A binder to this site on the DUF2492 family protein has to cover a surface of mixed chemistry. A helix ends in a run of small residues that offer little beyond backbone and a methyl group, while charged and aromatic side chains lie close by on the helices and loops. All structures and outcomes described here are predictions from a structural model, plausible but unverified.

Target sequence: MSSIHGHEVLQMMLASGESFTTEQLISTIEARFGSAARFHTCSAENMTASMLVQFLSERGKFIPHDTGFTTSASKICQH

Starting antibody Fv: VH: QVQLVQSGAEVKKPGASVKVSCKAFGYTFTSHVIHWVRQAPGQGLEWVGYINPKDGRTNYAQKFQGRVTMTRDTSISTAYMELSRLRSDDTAVYYCARLNWPLFAFDIWGQGTMVTVSS VL: DIQMTQSPSSVSASVGDRVTIACRASESVSSNLNWYQQRPGKAPQLLIYAASNLQSGVPSRFSGSGSGTDFTLTINSLQPEDFATYYCQQVYYLPFTFGGGTKLEIK

Co-folded model of the target and the binder:
């Protein structure tokens, strides 16, 4: 199974129009991509959904909103 | 029962504006993002944009950016789409639909609002 | 934008027949593909989400398959109520885009 780029998670968030808690986002990623899926970015690889969410949070990819967070088109990384 | 009920048909002249309403029944209005989709006569479906009723956040398809405004009034569980500077090729049925975000699909649609733009 | 192409544009079939409808995306959408049924004069109704999952209340004669760029809706043992137009929709990237539709006529 190919690794999934983290920008696809950011695109999913934008497409949903939702705001997420960390737990909600992890659950959504696993539902959409599968619980066994692995993720990568330009600088990291072989991440679980939980590791990816933490990685994206640490890189400033989320925008605080209500009790959770969203993202925006300007946060999505070019390959 | 869960449903979305839209305002009635509109006939407009080129250059005018139209505002279509979409009232939600049978579920918590702020719990689902509302999308707008249009269908020109005899044509397929075209996505216009969405509004999140919880916070009013919007996202519009590029071709409508600058002409469409989506709003909502949570006190009456109603979403609105306003399209300005109307042209004849804006003639279409306009649907609101709610996104079921675990499914990533439109599980409930309004009945549609016919907007006719003619000189 | 991701272009969605459906084929055929129309099909005529008898009650009891099996019909397949194809949908192709211009780039991979993984399994982010929905199918809708639209009866004349009515709003679309969700049939299938995530390429292959039946929406609640949808008869089991409907099924979906595919991933990436090529998808199929299959209707086994056609019933008179299946007369409608069918649309695929990708929900991978904004803007969401739909196929051009397939009109199914029952004879």
């Amino acid at each position: 199974m190919s690794s999934i780029h983290g920008h696809e998670v950011l695109q999913m968030m934008l497409a949903s129009g939702e705001s997420f808690t960390t737990e909600q986002l992890i659950s959504t990623i696993e539902a959409r991509f599968g619980s066994a899926a692995r993720f990568h970015t330009c600088s990291a690889e072989n991440m679980t959904a939980s590791m990816l969410v933490q990685f994206l949070s640490e890189r400033g990819k989320f925008i605080p909103h209500d009790t959770g967070f969203t993202t925006s088109a300007s946060k999505i990384c070019q390959h | 029962q869960v449903q979305l009920v839209q305002s009635g048909a509109e006939v407009k002249k080129p250059g005018a504006s139209v505002k279509v309403s979409c009232k939600a029944f049978g579920y918590t209005f702020t719990s689902h993002v509302i999308h707008w989709v249009r269908q020109a006569p005899g044509q397929g479906l075209e996505w216009v944009g969405y509004i999140n009723p919880k916070d009013g956040r919007t996202n519009y398809a590029q071709k409508f950016q600058g002409r469409v405004t989506m709003t909502r009034d949570t006190s009456i569980s109603t979403a609105y789409m306003e399209l300005s500077r109307l042209r004849s090729d804006d003639t279409a049925v306009y649907y609101c639909a709610r996104l079921n975000w675990p499914l990533f699909a439109f599980d409930i649609w309004g009945q549609g609002t016919m907007v006719t733009v003619s000189s | 934008d991701i272009q969605m192409t459906q084929s055929p544009s129309s099909v005529s079939a008898s009650v009891g027949d099996r019909v397949t409808i194809a949908c192709r995306a211009s780039e991979s959408v993984s399994s982010n593909l929905n199918w809708y049924q639209q009866r004349p004069g009515k709003a679309p109704q969700l049939l299938i989400y995530a390429a292959s999952n039946l929406q609640s209340g949808v008869p089991s004669r409907f099924s979906g398959s595919g991933s990436g760029t090529d998808f199929t809706l299959t209707i086994n043992s056609l019933q008179p109520e299946d007369f409608a137009t069918y649309y695929c929709q990708q929900v991978y990237y904004l803007p969401f885009t739909f196929g051009g539709g397939t009109k199914l006529e029952i004879k």

Residues are numbered sequentially along each chain, rather than by an antibody convention. In the starting design, the first and second heavy-chain loops gather around target G17, and the third extends from target A15 and S16 to F20, T28 and R32. The light-chain loops meet the target helix from E8 to A15 and also reach target R32. Each candidate is made from the best design so far and compared with it.

In the heavy-chain K54→N variant, the predicted interaction with the target is greatly weakened. The lysine only grazes target D66, and the variant cannot be placed on the target with confidence. A positive charge may matter here because it offsets the nearness of heavy-chain D55 to target D66. Lysine stays.

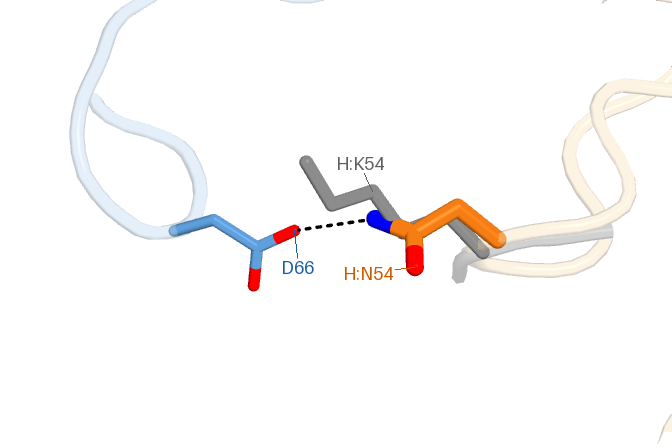
Heavy-chain K54→N beside target D66, with the old side chain in gray, the new one in orange and the target in blue. Only one of the repeated predictions is pictured each time, with dashes for its possible hydrogen bonds; the description keeps to bonds found in a majority of the models.

The modelled consequence of heavy-chain H35→V is much weaker binding. The histidine makes only marginal contact with target A15, and no reliable complex emerges with valine. So faint a contact does not explain the loss, although the histidine may support the surrounding loops. It is retained.

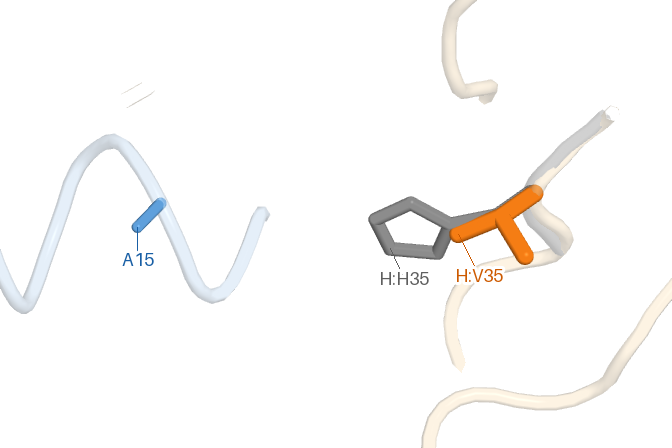
Heavy-chain H35→V near target A15, with the variant laid onto the earlier design's pose.

With light-chain Y92→L, predicted affinity stays about level with the best design so far. Tyrosine lies against target E8 and hydrogen-bonds to it, whereas leucine merely brushes target E8, Q11 and A15. The tyrosine's contacts therefore appear dispensable, but with nothing gained the mutation is set aside.

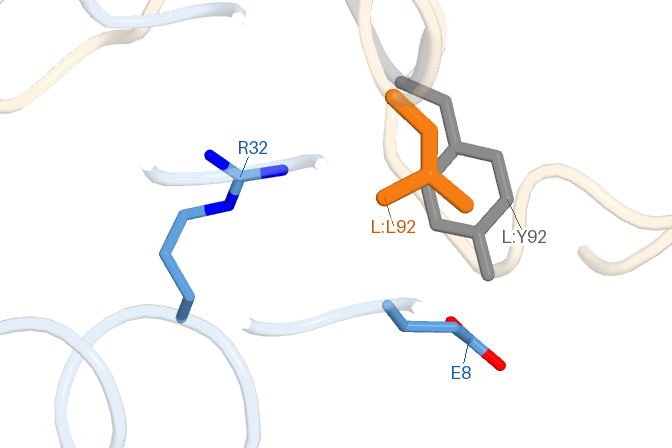
Light-chain Y92→L with target E8 and R32.

If the binder carries heavy-chain W101→V, it is expected to bind far more strongly. Tryptophan spans target E18, F20 and T28, and valine keeps only the contact with E18. Elsewhere, heavy-chain P102 settles against target A31, light-chain S30 gains a hydrogen bond to target E8, and heavy-chain R57 shifts from target T70 to H65. Hydrogen bonds from heavy-chain Y50 to the target L14 backbone and from light-chain Y92 to target E8 are lost. The bulky indole may have kept the loops from seating well. This candidate becomes the best design so far.

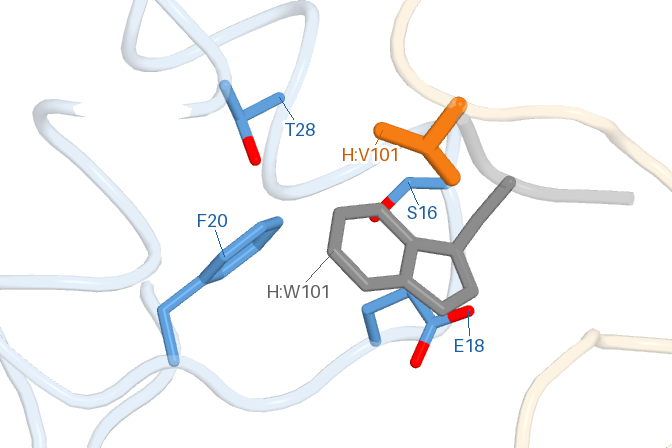
Heavy-chain W101→V with target S16, E18, F20 and T28.

The candidate with light-chain F96→L is a weaker predicted binder than the best design so far. Phenylalanine rests on target A15, while leucine makes no persistent target contact. Because alanine projects so little, the binder probably needs the reach of the ring to meet it. Phenylalanine stays.

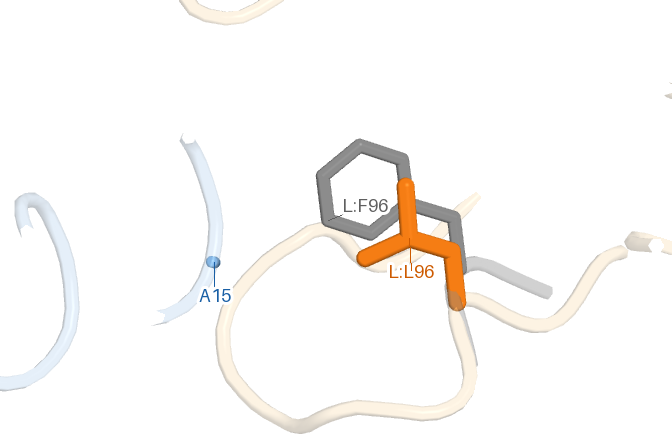
Light-chain F96→L with target A15.

Introduced into this binder, light-chain N32→D is a setback for computed binding. A hydrogen bond to target R32 becomes a salt bridge, but the new carboxylate also sits near target E8, which loses its hydrogen bond with light-chain S30. Repulsion from that glutamate plausibly outweighs attraction to the arginine, and asparagine is kept.

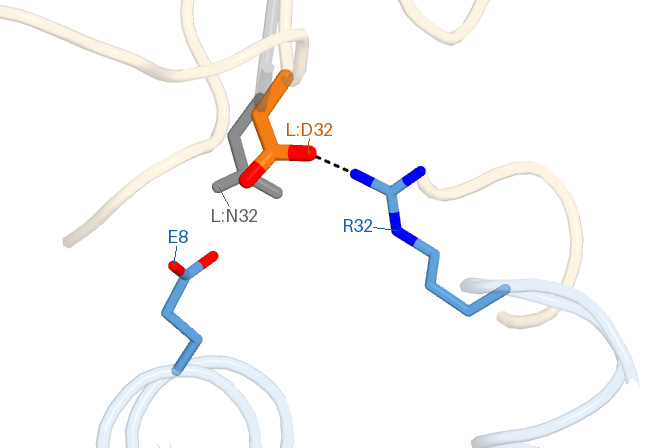
Light-chain N32→D with target E8 and R32.

In the heavy-chain N52→V variant, the modelled interaction is essentially preserved. Valine cannot make the asparagine's hydrogen bond to the backbone of target G17 and only skims that residue. Meanwhile, heavy-chain K54 forms a salt bridge with target D66, and heavy-chain D55 is no longer close to that like charge. These changes may cancel. The mutation is not carried forward.

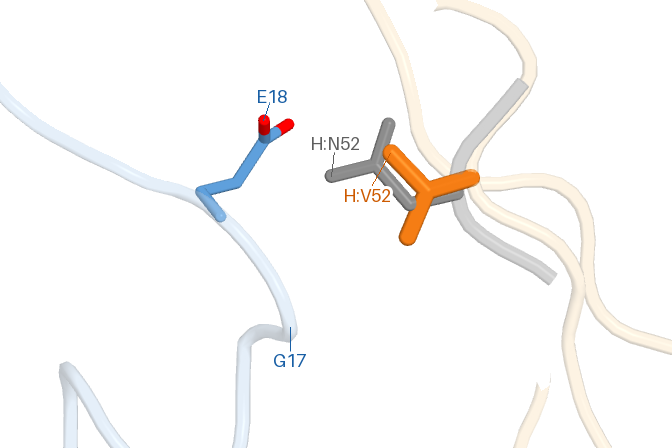
Heavy-chain N52→V with target G17 and E18.

The predicted consequence of heavy-chain L99→D is severely weakened binding. Leucine sits against target S16, whereas aspartate scarcely reaches target A15 and S16. Light-chain S30 and Y92 also lose contacts with target E8 and Q11, respectively. Although hydrogen bonds to the target backbone appear elsewhere, enclosing a carboxylate without a positive partner probably costs more. Leucine remains.

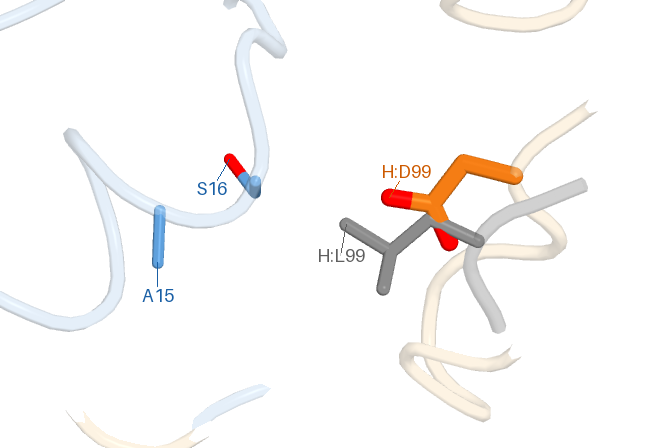
Heavy-chain L99→D with target A15 and S16.

With heavy-chain F104→D, computed affinity falls below that of the best design so far. Phenylalanine covers target M12, A15, S16 and R32, and aspartate holds none of them, despite the arginine's opposite charge. Heavy-chain P102 also leaves target A31. This patch seems to call for a nonpolar side chain, and the mutation is dropped.

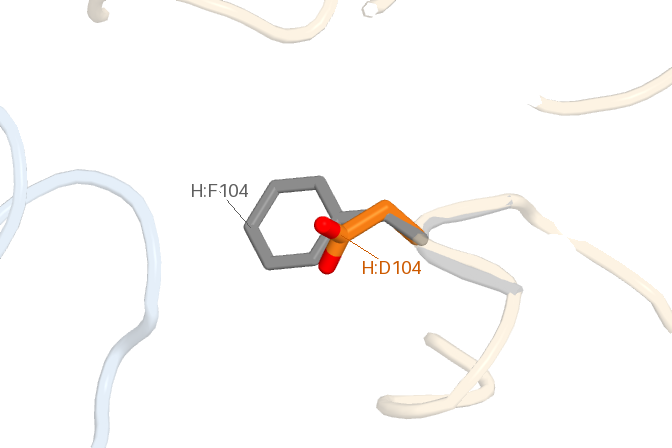
Heavy-chain F104→D, with the old binder laid onto the new pose and no target residue close enough to be drawn.

If the binder carries heavy-chain V33→R, it is expected to bind far less strongly. Valine lies against target G17 and E18. Arginine keeps the E18 contact and hydrogen-bonds to the backbone of target S16 and G17, but heavy-chain Y50 and N52 lose their hold on G17, as does heavy-chain L99 on S16. The long side chain appears to make its bonds by displacing its neighbours. Valine stays.

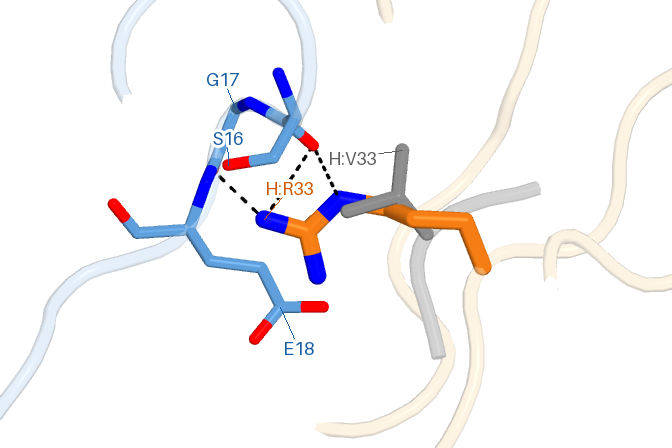
Heavy-chain V33→R with target S16, G17 and E18.

The candidate with heavy-chain D55→S is a weaker predicted binder than the best design so far. Serine removes a like charge near target D66 and lightly touches target H65. However, heavy-chain R57 exchanges its contacts with target G17 and H65 for a hydrogen bond to the target T71 backbone, and heavy-chain P102 leaves target A31. The aspartate may help organize its loop despite the apparent repulsion, and it is retained.

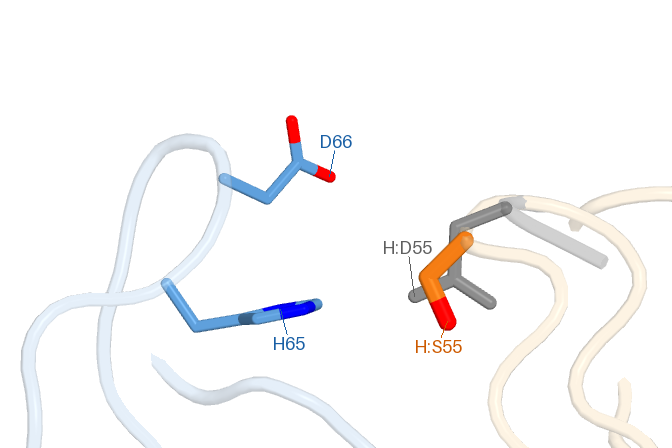
Heavy-chain D55→S with target H65 and D66.

Introduced into this binder, heavy-chain R57→S improves modelled binding. Arginine hydrogen-bonds to the target G17 backbone and leans on target H65, while serine only grazes G17. Heavy-chain D55 no longer sits close to target D66, and heavy-chain V101 loses contact with target E18. The contacts do not clearly explain the gain, though eased repulsion or the removal of a long, flexible side chain may contribute. This candidate becomes the best design so far.

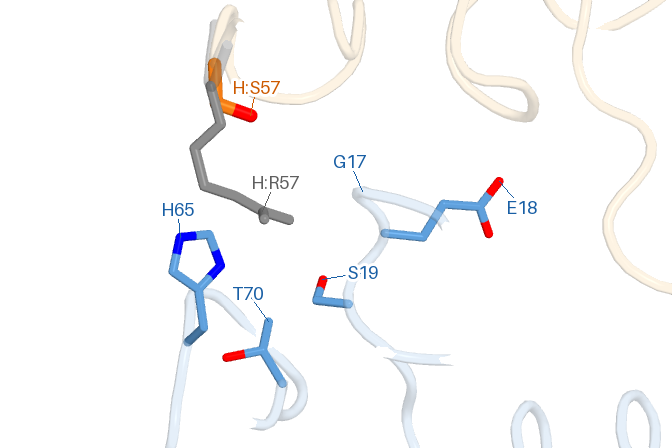
Heavy-chain R57→S with target G17, E18, S19, H65 and T70.

In the light-chain N32→R variant, the predicted interaction is greatly weakened. The asparagine hydrogen-bonds to target R32, and with arginine in its place no dependable binding geometry is found. A bulky positive group facing the target's own arginine is a likely cause. Since aspartate also fares poorly, a neutral side chain seems to suit this position, and asparagine stays.

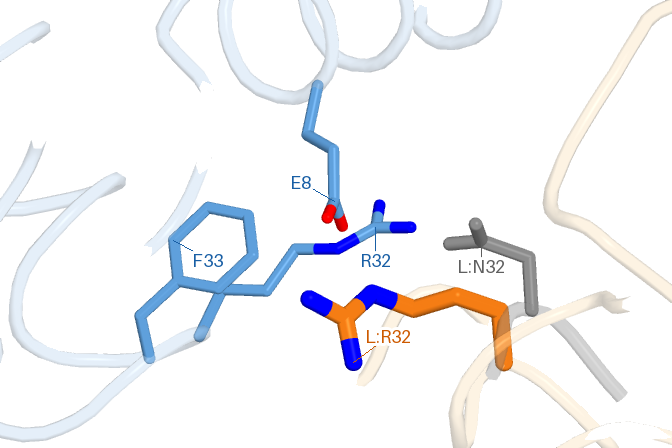
Light-chain N32→R with target E8, R32 and F33.

The computed consequence of heavy-chain L103→Y is weakened binding. Leucine hydrogen-bonds to target R32 through its backbone, whereas tyrosine has no lasting target contact. Both residues have the same backbone atoms, so the larger ring presumably acts by shifting the loop. Leucine is kept.

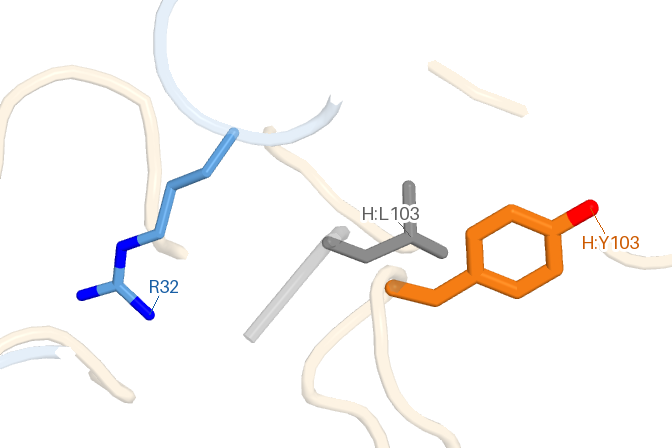
Heavy-chain L103→Y with target R32.

With light-chain Y92→F, predicted affinity is about that of the best design so far. Phenylalanine preserves both the packing and the backbone hydrogen bond that tyrosine now makes with target Q11, and adds contact with target E8. Together with the leucine variant, this suggests that the hydroxyl contributes little. The mutation is not adopted.

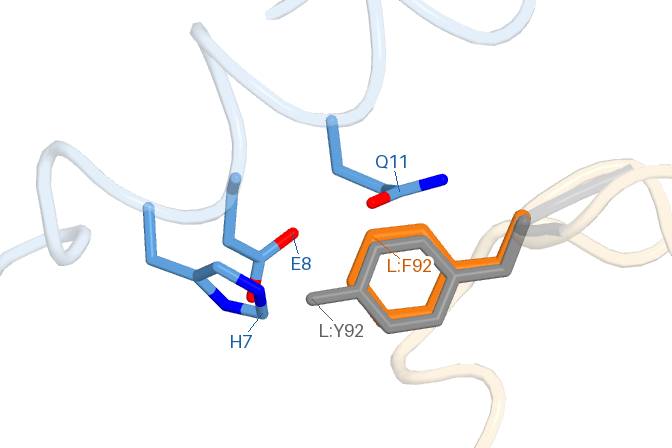
Light-chain Y92→F with target H7, E8 and Q11.

If the binder carries light-chain S30→N, it is expected to bind about as strongly. Serine and asparagine each hydrogen-bond to target E8, so either small, neutral donor appears adequate for this carboxylate. Serine remains.

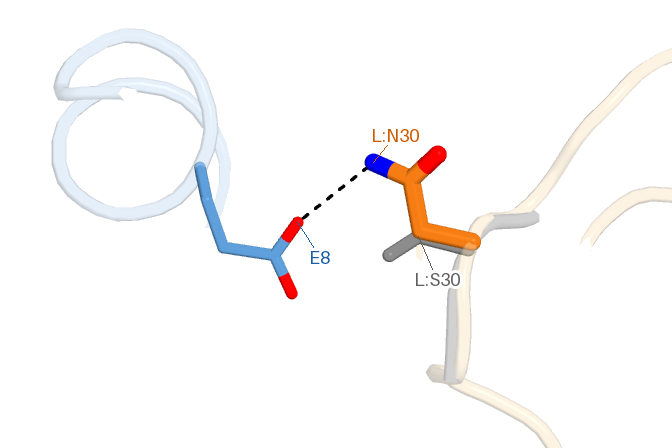
Light-chain S30→N with target E8.

The candidate with light-chain F96→L, now in a design that includes heavy-chain S57, is a much weaker predicted binder than the best design so far. Leucine again gives up the contact with target A15, and renewed contact between heavy-chain V101 and target E18 does not compensate. A loss in both backgrounds supports the inference that the ring's reach matters. Phenylalanine stays.

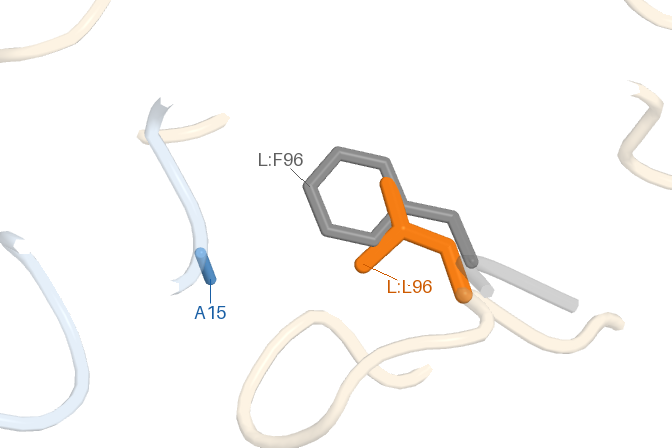
Light-chain F96→L beside target A15.

Introduced into this binder, heavy-chain F104→L is an improvement for predicted binding. Leucine retains the contacts with target M12, A15 and R32 and gives up target S16, while heavy-chain V101 now nestles against target S16, E18 and F20. Unlike aspartate, leucine keeps the patch nonpolar, and its smaller size may let the loop fit more closely. The mutation is carried forward.

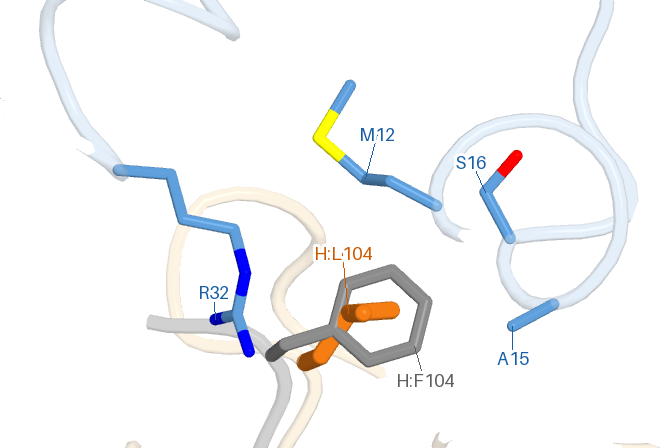
Heavy-chain F104→L with target M12, A15, S16 and R32.

The best design overall combines heavy-chain W101→V, R57→S and F104→L. It is predicted to bind far better than the starting design, and its interface is modelled with confidence.

Final sequence: VH: QVQLVQSGAEVKKPGASVKVSCKAFGYTFTSHVIHWVRQAPGQGLEWVGYINPKDGSTNYAQKFQGRVTMTRDTSISTAYMELSRLRSDDTAVYYCARLNVPLLAFDIWGQGTMVTVSS VL: DIQMTQSPSSVSASVGDRVTIACRASESVSSNLNWYQQRPGKAPQLLIYAASNLQSGVPSRFSGSGSGTDFTLTINSLQPEDFATYYCQQVYYLPFTFGGGTKLEIK

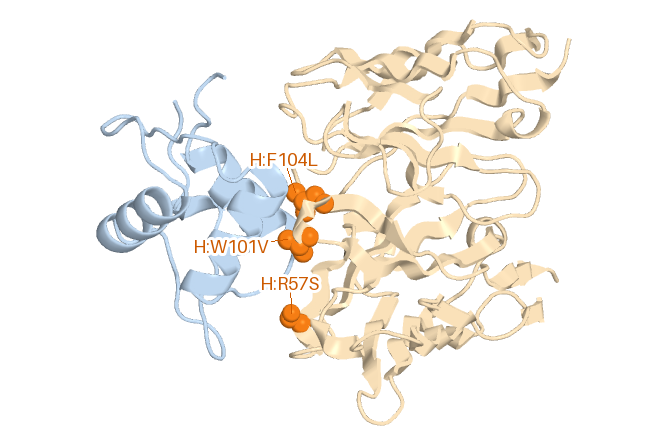
The whole final complex, with the target in pale blue, the binder in pale orange and the side chains that differ from the start as orange spheres.

The predictions favor a binder that surrounds target A15, S16 and G17 with largely nonpolar side chains of well-matched size. Light-chain L94 and F96 cover the alanine, heavy-chain L99 meets the serine, and heavy-chain V33 and Y50 lie over the glycine. The preferred size depends on position: light-chain 96 does better with phenylalanine than leucine, whereas heavy-chain 101 and 104 do better with valine and leucine, respectively, than with the original aromatics. Heavy-chain 57 likewise favors serine over arginine, even though contacts are given up.

Around target E8 and R32, the predictions favor neutral hydrogen-bonding partners. Light-chain N32 and the backbone of heavy-chain P102 and L103 engage the arginine, and serine or asparagine at light-chain 30 serves the glutamate. Light-chain 92 accepts tyrosine, phenylalanine or leucine. Heavy-chain K54, which forms a salt bridge with target D66 in the final design, is best retained, as are heavy-chain H35 and D55, whose roles may be indirect. The substitutions predicted to be worth avoiding also include aspartate at heavy-chain 99 or 104, arginine at heavy-chain 33, tyrosine at heavy-chain 103, and a charge of either sign at light-chain 32.